The surface that the nanobody covered on its target, the SCP2 domain-containing protein from Mycobacteriaceae, was mostly helical and largely nonpolar. Methionine, leucine, valine, alanine and proline side chains supplied most of it, interrupted by two glycines, a threonine and a glutamine, with an asparagine from a neighboring loop at its edge. The structures and the effects of mutations on binding were all computed with a model; nothing was measured.

Target sequence: MSVFKSEDEVNQIFGTFLREITSDPALGPKFLASNTSFKICFTDPEANLFVDATKDPVEVEVGDTAATSDADVELMMTADDGHKFWLGDMNLMGALARRKIKPKGEVTKLVGLLPTLQQAYGVYRQHAINGGLPVG

Starting nanobody sequence: QVQLQESGGGLVQPGGSLRLSCAASGSFFRILAMGWYRQDPGKGRELVALIVSGGTTNYAGSVKGRFTISRDNAKNTVYLEMSSLKPEDTAVYYCNAFVEDRGGEYFFFWGQGTQVTVSS

Predicted starting complex, target first:
């Protein structure tokens, strides 16, 4: 059973969430300090997101713009696994080791950001609740 | 196979300090990251601090300014200096290592955990 019904829903939920945390006064500077760009390639449904923290302010793109972007770190996972991760229900390093999340590029840049990502789990949960998604 | 050996936990009064250490041994090509998670009973593990192979450190907001992670590359050992300890820091602390083998496969290992108790 898929959490998301469409690419549009993925783009809306994750896009809005990512824009919020990357512009947040407490978290945004930590993203900027990473000086790294990320591309997330979801399946089931297919959807792409792009986060460019090499720019100030951080850029967040979805859809075709994200799909054609090149990033320092690219991640492939199901949209359900993306949901599970952002709820705090999936250990990133464990998921990388099991190839549940498949990385390309500078994976240590992603791993190094994990304490910052962890601080955003509660924000994601609220976005998921507001969007009518299962939160456990 | 990689083994992680933690030490340094114990009982301390609020405001006190402890130093945890964790030594990695075994077969690996390189360590990409080492760090510390902590766990309250009945809860999931929270990442506390992480140091990646290039030396970059990052911390959970709850410990920022009070905890410092560092690494001795020659010994494959990571340290967590904990100061200004609070009762809410009470937890089992688990060392972890994210490693890569020569084939480019990733592995993630946990230590056995060490208890930190902050109580008057």
């Amino acid at each position: 059973m898929s959490v998301f019904k469409s690419e549009d829903e993925v783009n809306q939920i994750f896009g809005t969430f990512l824009r919020e945390i990357t512009s947040d006064p407490a978290l945004g500077p930590k993203f900027l300090a990473s000086n790294t760009s990320f591309k997330i390639c979801f399946t089931d449904p297919e959807a792409n997101l792009f986060v460019d923290a090499t720019k100030d302010p951080v850029e967040v793109e979805v859809g075709d713009t994200a799909a054609t972007s090149d990033a320092d770190v690219e991640l492939m996972m199901t949209a359900d696994d993306g949901h599970k991760f952002w709820l705090g229900d999936m250990n990133l390093m464990g998921a990388l080791a099991r190839r549940k999340i498949k990385p390309k590029g500078e994976v240590t840049k992603l791993v190094g950001l994990l304490p910052t990502l962890q601080q955003a789990y509660g924000v994601y949960r609220q976005h998921a609740i507001n969007g009518g998604l299962p939160v456990g | 196979q990689v083994q992680l050996q933690e030490s340094g936990g114990g009982l301390v009064q609020p405001g006190g300090s402890l130093r945890l250490s964790c030594a990695a041994s075994g077969s690996f090509f390189r360590i990409l990251a080492m760090g510390w998670y902590r766990q309250d009973p009945g809860k999931g593990r929270e990442l506390v601090a992480l140091i990646v192979s290039g030396g970059t450190t990052n911390y959970a907001g709850s410990v920022k300014g009070r905890f410092t992670i560092s690494r001795d590359n020659a010994k494959n050992t990571v340290y967590l200096e904990m100061s200004s300890l609070k009762p809410e820091d009470t937890a089992v602390y688990y060392c972890n290592a994210f490693v890569e083998d020569r084939g480019g496969e990733y592995f993630f290992f946990w230590g056995q955990g060490t208890q930190v108790t902050v109580s008057s």

Residues were numbered sequentially along each chain as shown, not by an antibody numbering scheme. In the starting model, the center of the interface was nonpolar. Binder Phe98, in CDR3, lay against target Met93, Leu96 and Val111, while binder Leu50, in CDR2, met Met93, Val111 and Pro115. Binder Leu32, in CDR1, covered target Thr108, and the framework residue Leu47 contacted Leu114 and Pro115, with its backbone hydrogen-bonded to Gln118. Further along CDR3, binder Tyr106 sat against target Pro103 and Val107, and binder Phe108 against Asn91, Met93 and Gly94. Polar contacts framed this core: binder Tyr37 hydrogen-bonded to target Asn91, binder Asn58 to the backbone of Gly112 and to Thr116, and binder Glu105 formed a salt bridge with target Arg99. One feature looked unfavorable, as binder Lys64 lay close to target Lys30, which carries the same charge.

The first variant carried Phe107His, in CDR3. The mutation was predicted to be beneficial, and His107 was carried forward in the incumbent. The phenylalanine had only grazed target Ala97, and the histidine did the same. The salt bridge between binder Glu105 and target Arg99 was no longer present in the new model, so the listed contacts did not account for the gain. Possibly a more polar ring was better suited to a position with so little contact.

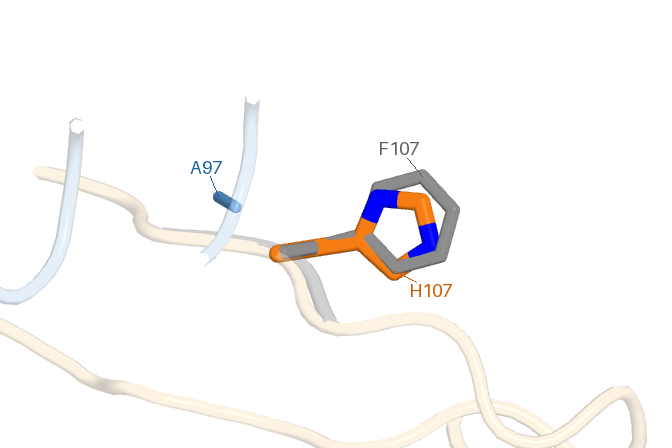
Phe107His beside target Ala97, with the old side chain in gray, the new one in orange and the target residue in blue. Here and below, any dashes link polar atoms that lie close in one sampled model; the text counts only contacts that most of the models share.

The next variant tested Phe98Ile, also in CDR3, against the incumbent with His107. It was strongly disfavored by the calculation, and Phe98 was retained. The phenylalanine had lain against target Met93, Leu96 and Val111. With isoleucine, the model did not place the residue reliably, so its new contacts could not be read. The result was consistent with a site that depended on the particular size and shape of phenylalanine, since isoleucine is nonpolar too.

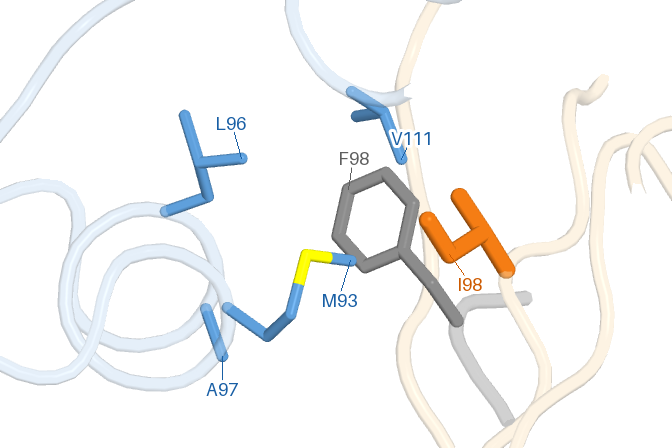
Phe98Ile in CDR3, drawn with target Met93, Leu96, Ala97 and Val111.

Two mutations were then combined, Thr56Gly in CDR2 and Gly103Asp in CDR3. This variant ranked higher than the incumbent and replaced it, so Gly56 and Asp103 joined His107. Neither position had a lasting contact with the target before or after the change. The predicted benefit therefore had no visible source at the interface, and because the mutations were made together, it could not be assigned to either one. An indirect effect on the shape or charge of the binder's loops remained possible.

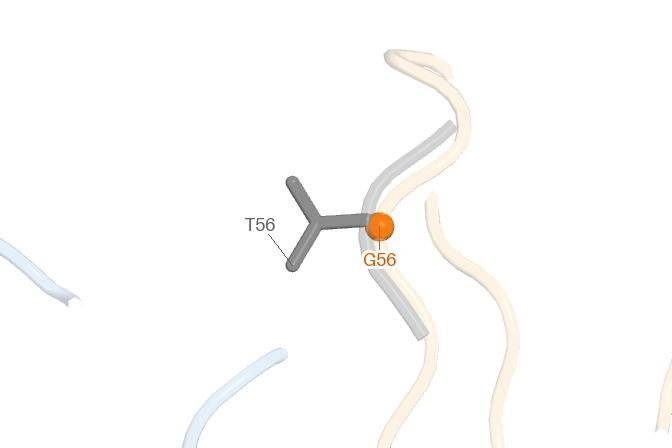
Thr56Gly in CDR2, where no target residue was near enough to be drawn.

Another pair followed, Asn58Ser in CDR2 and Phe108Leu in CDR3. Together they were predicted to be beneficial, and both were kept. Asn58 had hydrogen-bonded to the backbone of target Gly112 and to Thr116 while resting on Pro115; Ser58 stayed on Pro115 and hydrogen-bonded to Gln118 instead. Leu108 kept the contacts with target Met93 and Gly94 but gave up the one with Asn91. Elsewhere, binder Arg30 gained a hydrogen bond to target Thr108, Leu32 moved from Thr108 to Val111, and Leu50 reached Leu114, while Leu47 left Leu114 and Pro115. The smaller side chains may have let the neighboring residues settle differently, but the pair did not show which mutation mattered.

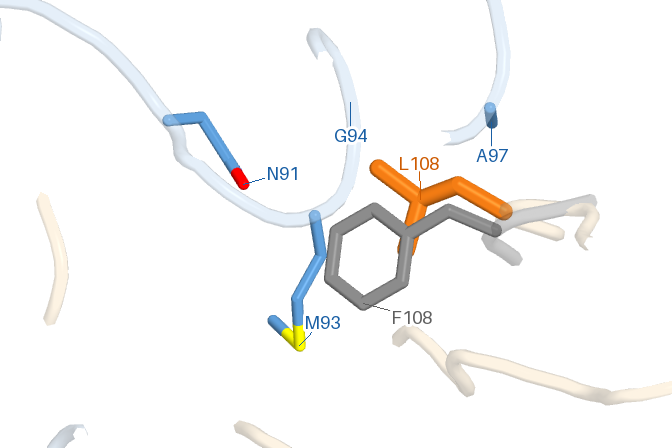
Phe108Leu in CDR3, drawn with target Asn91, Met93, Gly94 and Ala97.

Against this incumbent, a variant combined Ala33Ile in CDR1 with Val52Met in CDR2. It ranked far lower and was not adopted. Ala33 had lightly touched target Met93 and Val111, whereas Ile33 pressed against both and against Thr108. Val52 had covered Val111, Gly112 and Pro115, but Met52 kept only Gly112. Binder Tyr37 gained Met93, and Leu47 gained Leu114 and Pro115. Against that, the Arg30 hydrogen bond to Thr108 was lost, as were the contacts of Leu32 with Val111 and of Leu50 with Met93. Added bulk in a closely filled region was a plausible cause, though the two mutations were not separated.

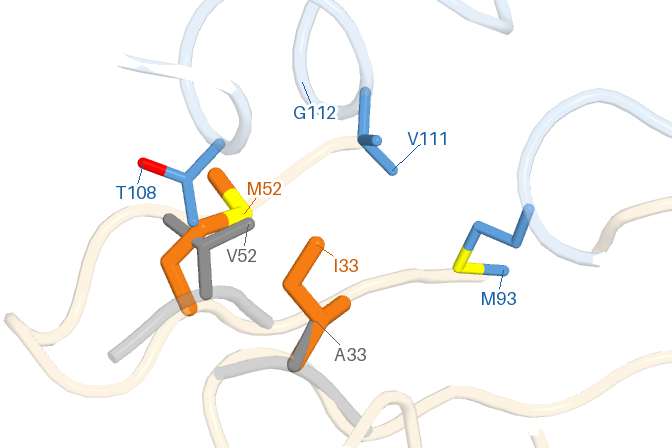
Ala33Ile and Val52Met, with the old binder laid onto the new pose, near target Met93, Thr108, Val111 and Gly112.

Tyr106Arg, in CDR3, was examined alone. The mutation was predicted to be deleterious, and the incumbent kept its tyrosine. Tyr106 had rested on target Val107; Arg106 made only slight contact with Ala97, Pro103 and Val107. Binder Tyr37 and Leu47 picked up contacts with Met93 and with Leu114 and Pro115, respectively, but the Arg30 hydrogen bond to Thr108 disappeared, along with Leu32 on Val111 and Leu50 on Leu114. A charged side chain probably suited this nonpolar patch less well than an aromatic one.

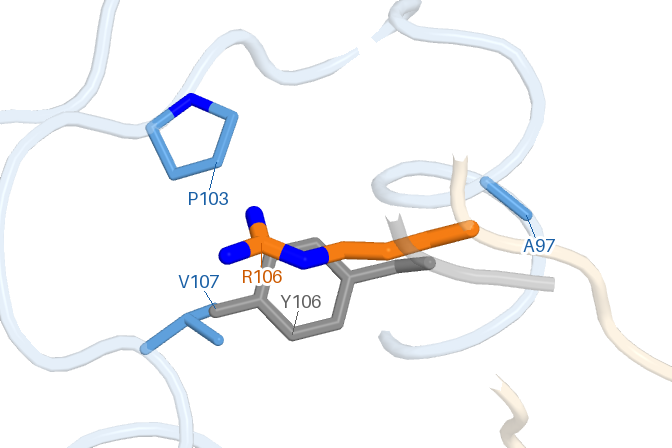
Tyr106Arg in CDR3, drawn with target Ala97, Pro103 and Val107.

The variant that followed joined Arg30Lys in CDR1 to Thr57Ser in CDR2. It ranked lower than the incumbent, and neither mutation was retained. Arg30 had hydrogen-bonded to target Thr108, whereas Lys30 of the binder had no lasting contact. Thr57 had only brushed Pro115, and Ser57 did not reach the target. Binder Leu32 returned from Val111 to Thr108, Leu50 lost Leu114 and Val52 lost Gly112, while Tyr37 gained Met93 and Leu47 gained Leu114. Positive charge alone evidently did not preserve the Arg30 contact, which may have contributed to the decline, although Thr57Ser was present as well.

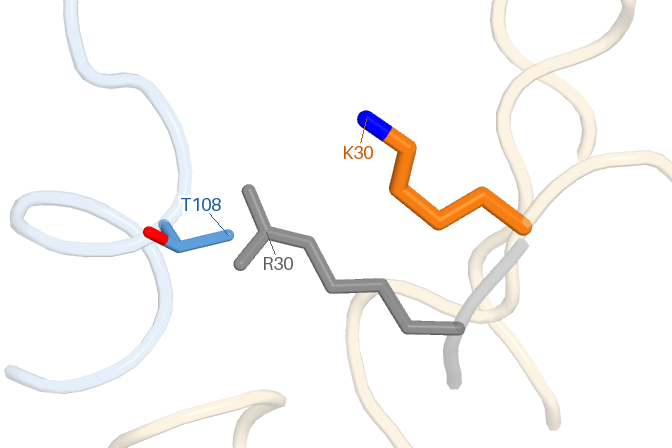
Arg30Lys in CDR1, drawn with target Thr108.

Val52Ile in CDR2 and Glu105Ile in CDR3 were introduced together. The calculation strongly disfavored this variant, and the incumbent stood. Val52 had contacted target Val111, Gly112 and Pro115; the larger Ile52 remained only on Val111. At position 105, neither glutamate nor isoleucine made a lasting contact. The lost contacts at position 52 offered one explanation, with the extra size of isoleucine a possible reason, but a contribution from replacing a charged residue with a greasy one at position 105 could not be excluded.

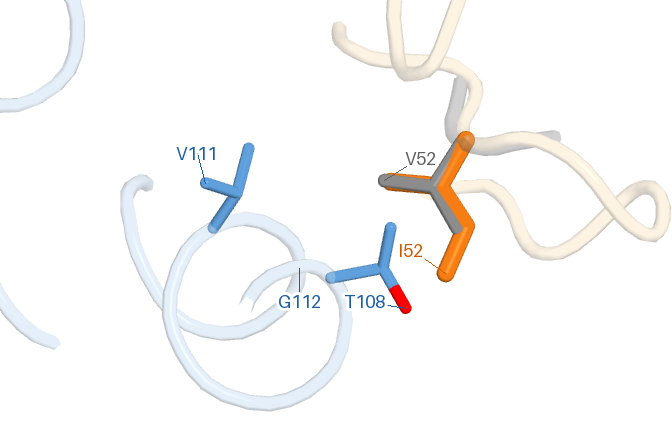
Val52Ile in CDR2, with the old binder laid onto the new pose, near target Thr108, Val111 and Gly112.

A single mutation, Asn96Leu, was made at the start of CDR3. It was predicted to be deleterious, so Asn96 was kept. The asparagine had made slight contact with target Asn91 and Met93, and the leucine sat more firmly on Met93. That nonpolar gain did not translate into a better ranking. Binder Leu32 also took up contact with Thr108, while the hydrogen bond from Arg30 to the same threonine was lost. The loss of polar interactions may have outweighed the added contact with methionine.

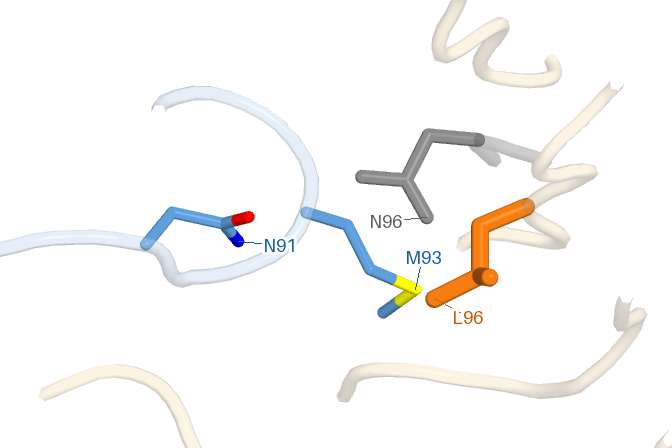
Asn96Leu in CDR3, drawn with target Asn91 and Met93.

Leu32Gly in CDR1 and Leu50Ile in CDR2 came next as a pair. The variant ranked far lower than the incumbent, which remained unchanged. Leu32 had rested on target Val111, but Gly32 made only faint contact with Met93. Leu50 had covered Met93 and Leu114, whereas Ile50 faced Val111 and Gly112. The whole binder was also placed differently on the target. Removing the side chain at position 32 probably weakened the nonpolar core, but the pairing and the altered pose prevented a firm assignment.

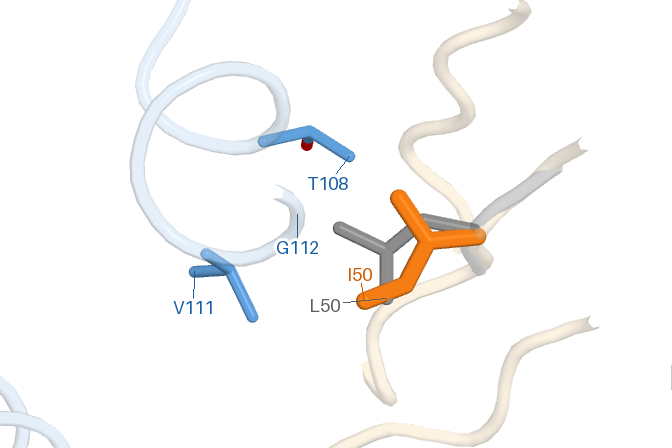
Leu50Ile in CDR2, with the old binder laid onto the new pose, near target Thr108, Val111 and Gly112.

A different pair placed Ala33Glu in CDR1 alongside Thr57Asn in CDR2. It was predicted to be strongly deleterious, and Ala33 and Thr57 stayed. Ala33 had touched target Met93 and Val111 lightly; Glu33 lay against Met93 alone. Asn57 lost the faint contact that Thr57 had made with Pro115. The Arg30 hydrogen bond to Thr108 was absent, and Leu50 no longer met Met93 or Leu114. Placing a negative charge in nonpolar surroundings was a likely liability, although Thr57Asn was not tested separately.

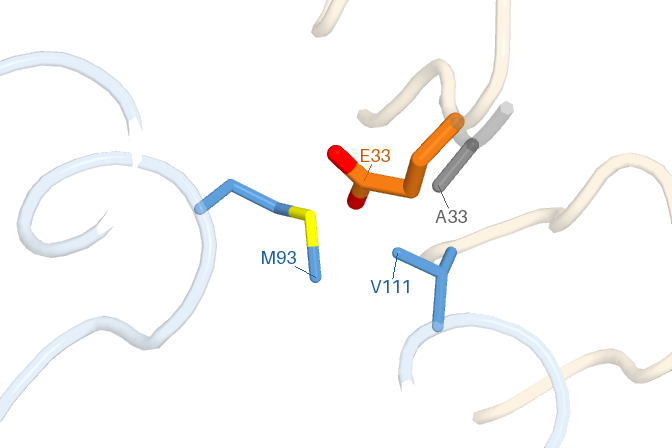
Ala33Glu in CDR1, drawn with target Met93 and Val111.

Leu50Trp, in CDR2, was tested on its own. The calculation disfavored it strongly, and Leu50 was retained. The leucine had contacted target Met93 and Leu114; the tryptophan kept Leu114, lost Met93, and added Pro115 and Gln118. Its neighbors fared less well: Val52 lost Gly112 and Pro115, and Ser58 lost Pro115, though Ala33 gained Met93. The much larger side chain seemed to take space that the neighboring CDR2 residues had used.

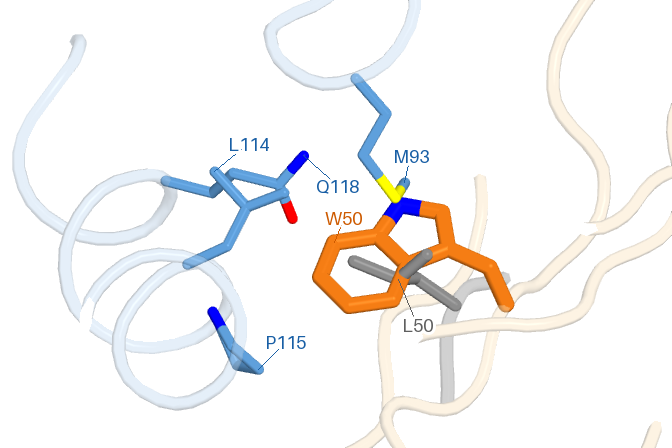
Leu50Trp in CDR2, drawn with target Met93, Leu114, Pro115 and Gln118.

Leu32Ala, in CDR1, was likewise made alone. This variant ranked lower, leaving Leu32 in the incumbent. The leucine had rested on target Val111, while the alanine only skimmed Thr108 and Val111. Binder Phe98 gained Val107 and Tyr106 gained Thr108, but these contacts did not offset the predicted loss. Alanine was probably too small to fill the space that leucine had occupied.

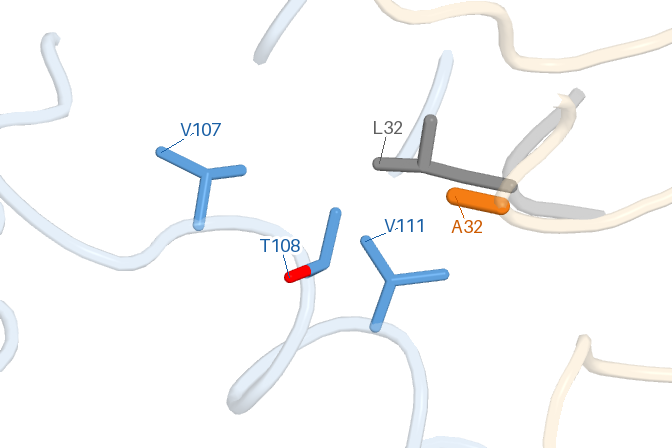
Leu32Ala in CDR1, drawn with target Val107, Thr108 and Val111.

The pair Arg30Pro in CDR1 and Phe98Tyr in CDR3 was then evaluated. It was predicted to be strongly deleterious, and the incumbent was unchanged. Pro30 lacked the hydrogen bond that Arg30 had made to target Thr108. Tyr98 kept Met93 but lost Leu96 and Val111, and the binder adopted a different pose. Tyrosine is close to phenylalanine in size, so its added hydroxyl group may have been unwelcome in this nonpolar site, but Arg30Pro could have contributed as much.

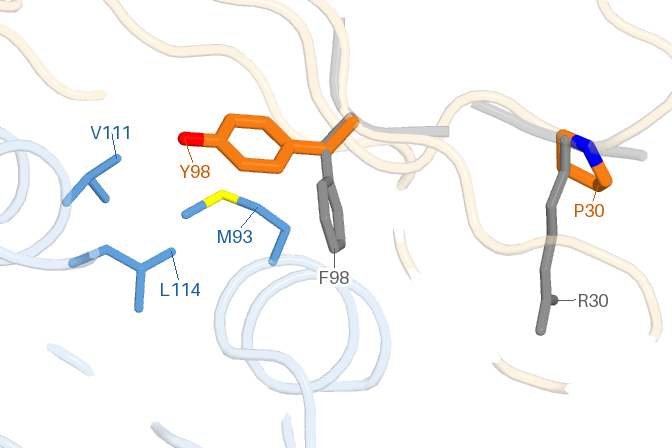
Arg30Pro and Phe98Tyr, with the old binder laid onto the new pose, near target Met93, Val111 and Leu114.

Ser53Gly in CDR2 was combined with Phe98Trp in CDR3. The variant ranked far below the incumbent, and both original residues were kept. Ser53 had made slight contact with target Thr108, and Gly53 made none. Trp98 stayed on Met93 and reached Leu114, but it lost Leu96 and Val111, again in a different pose. The larger ring system may not have fitted where phenylalanine had, although the effect of Ser53Gly was not isolated.

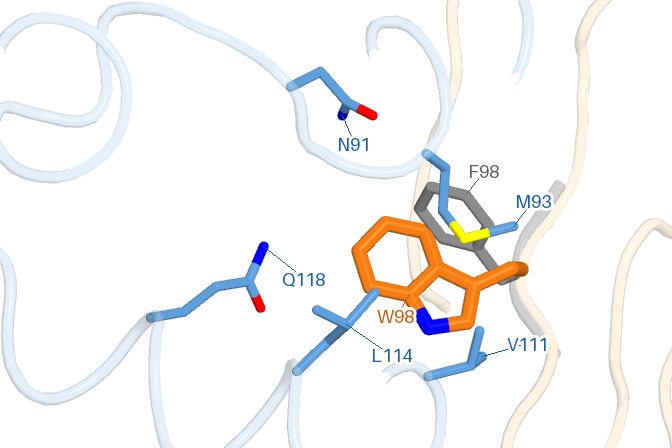
Phe98Trp in CDR3, with the old binder laid onto the new pose, near target Asn91, Met93, Val111, Leu114 and Gln118.

Leu32Phe in CDR1 and Phe98Met in CDR3 formed another combination. The calculation strongly disfavored it, and neither mutation was carried forward. Phe32 contacted target Met93 as well as Val111, the only one of the two that Leu32 had met. Met98 kept Met93 and Val111 but lost Leu96. The pose also changed. Nonpolar character was preserved at both positions, so the penalty more likely reflected shape and fit than polarity, without showing which mutation was responsible.

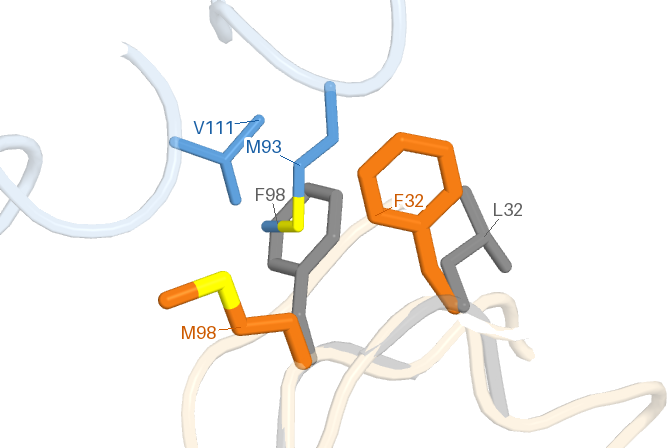
Leu32Phe and Phe98Met, with the old binder laid onto the new pose, near target Met93 and Val111.

Phe98Ile was revisited in the current background, this time with Tyr106Trp, also in CDR3. The pair was predicted to be strongly deleterious, and Phe98 and Tyr106 were retained. In the incumbent, Phe98 lay on target Met93, Leu96 and Val111, and Tyr106 on Val107. Neither replacement was positioned reliably by the model, so no new contacts could be described. Phe98Ile had been strongly disfavored alone in the earlier background and may have been sufficient to explain this result; the effect of Tyr106Trp remained unknown.

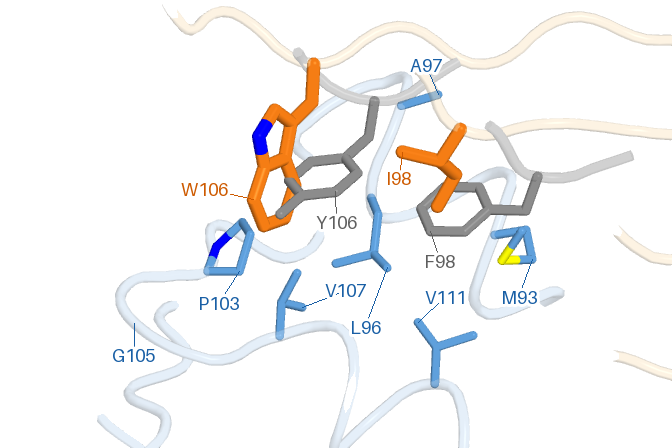
Phe98Ile and Tyr106Trp in CDR3, drawn with target residues including Met93, Leu96, Val107 and Val111.

Leu108Gln, in CDR3, was assessed as a single mutation. It ranked far lower, and Leu108 stayed. The glutamine lay against target Met93 and Gly94, just as the leucine had, and binder Leu32 additionally gained Thr108. The contacts alone therefore did not reveal the loss. The probable difference was chemical: a polar amide is a poorer partner for methionine than a nonpolar leucine side chain.

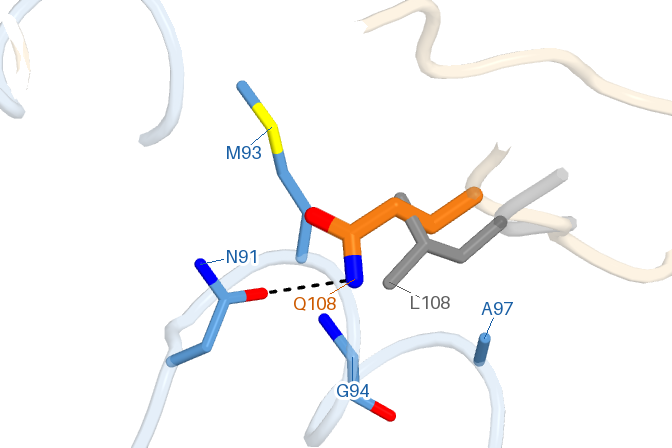
Leu108Gln in CDR3, drawn with target Asn91, Met93, Gly94 and Ala97.

The best design overall was thus the incumbent carrying Thr56Gly, Asn58Ser, Gly103Asp, Phe107His and Phe108Leu, which was predicted to be far better than the starting nanobody. Its interface was modeled with confidence.

Best nanobody sequence: QVQLQESGGGLVQPGGSLRLSCAASGSFFRILAMGWYRQDPGKGRELVALIVSGGGTSYAGSVKGRFTISRDNAKNTVYLEMSSLKPEDTAVYYCNAFVEDRDGEYHLFWGQGTQVTVSS

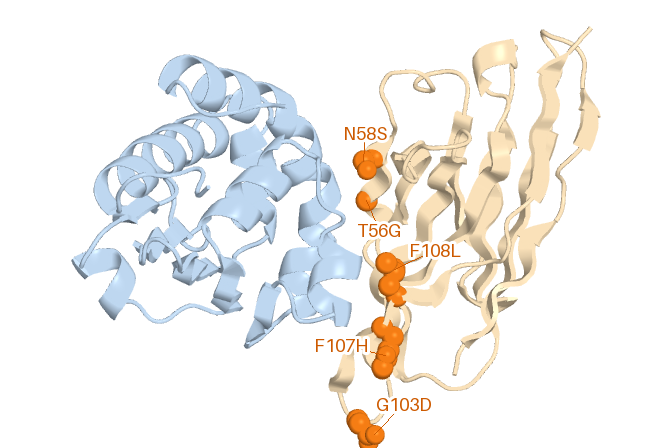
The complete complex of the best design, with the target in pale blue, the nanobody in pale orange and the side chains that differ from the start as orange spheres.

Taken together, the predictions favored a closely fitted nonpolar core on target Met93, Leu96, Val111, Leu114 and Pro115. Phenylalanine was preferred at binder position 98: isoleucine was strongly disfavored alone, and tyrosine, tryptophan and methionine failed to improve the ranking in combinations. Leucine was preferred at position 50, where tryptophan alone was strongly disfavored, and at position 32, where alanine alone was disfavored. Leucine at position 108 was strongly favored over glutamine, but its advantage over phenylalanine was seen only together with Asn58Ser.

Around this core, the calculation favored tyrosine over arginine at position 106, against target Val107, and asparagine over leucine at position 96, near Asn91 and Met93. Small alanine at position 33 and valine at position 52 appeared to suit their crowded surroundings, although every alternative there was tested in a pair. Arginine at position 30, hydrogen-bonded to target Thr108, also looked useful with the same reservation. Histidine was favored over phenylalanine at position 107, while the benefit of Gly56 and Asp103 was shared and unexplained by contacts. Binder Tyr37, hydrogen-bonded to target Asn91, was never varied, so its importance remained untested.

For this target, the predictions therefore favored keeping nonpolar side chains of fitting size at the center and polar contacts at the edge. They argued against placing charge or a polar amide on the nonpolar patches, and against enlarging or trimming core residues simply to change the number of contacts. Several disfavored variants had gained contacts, so fit and chemistry appeared to matter more than contact alone.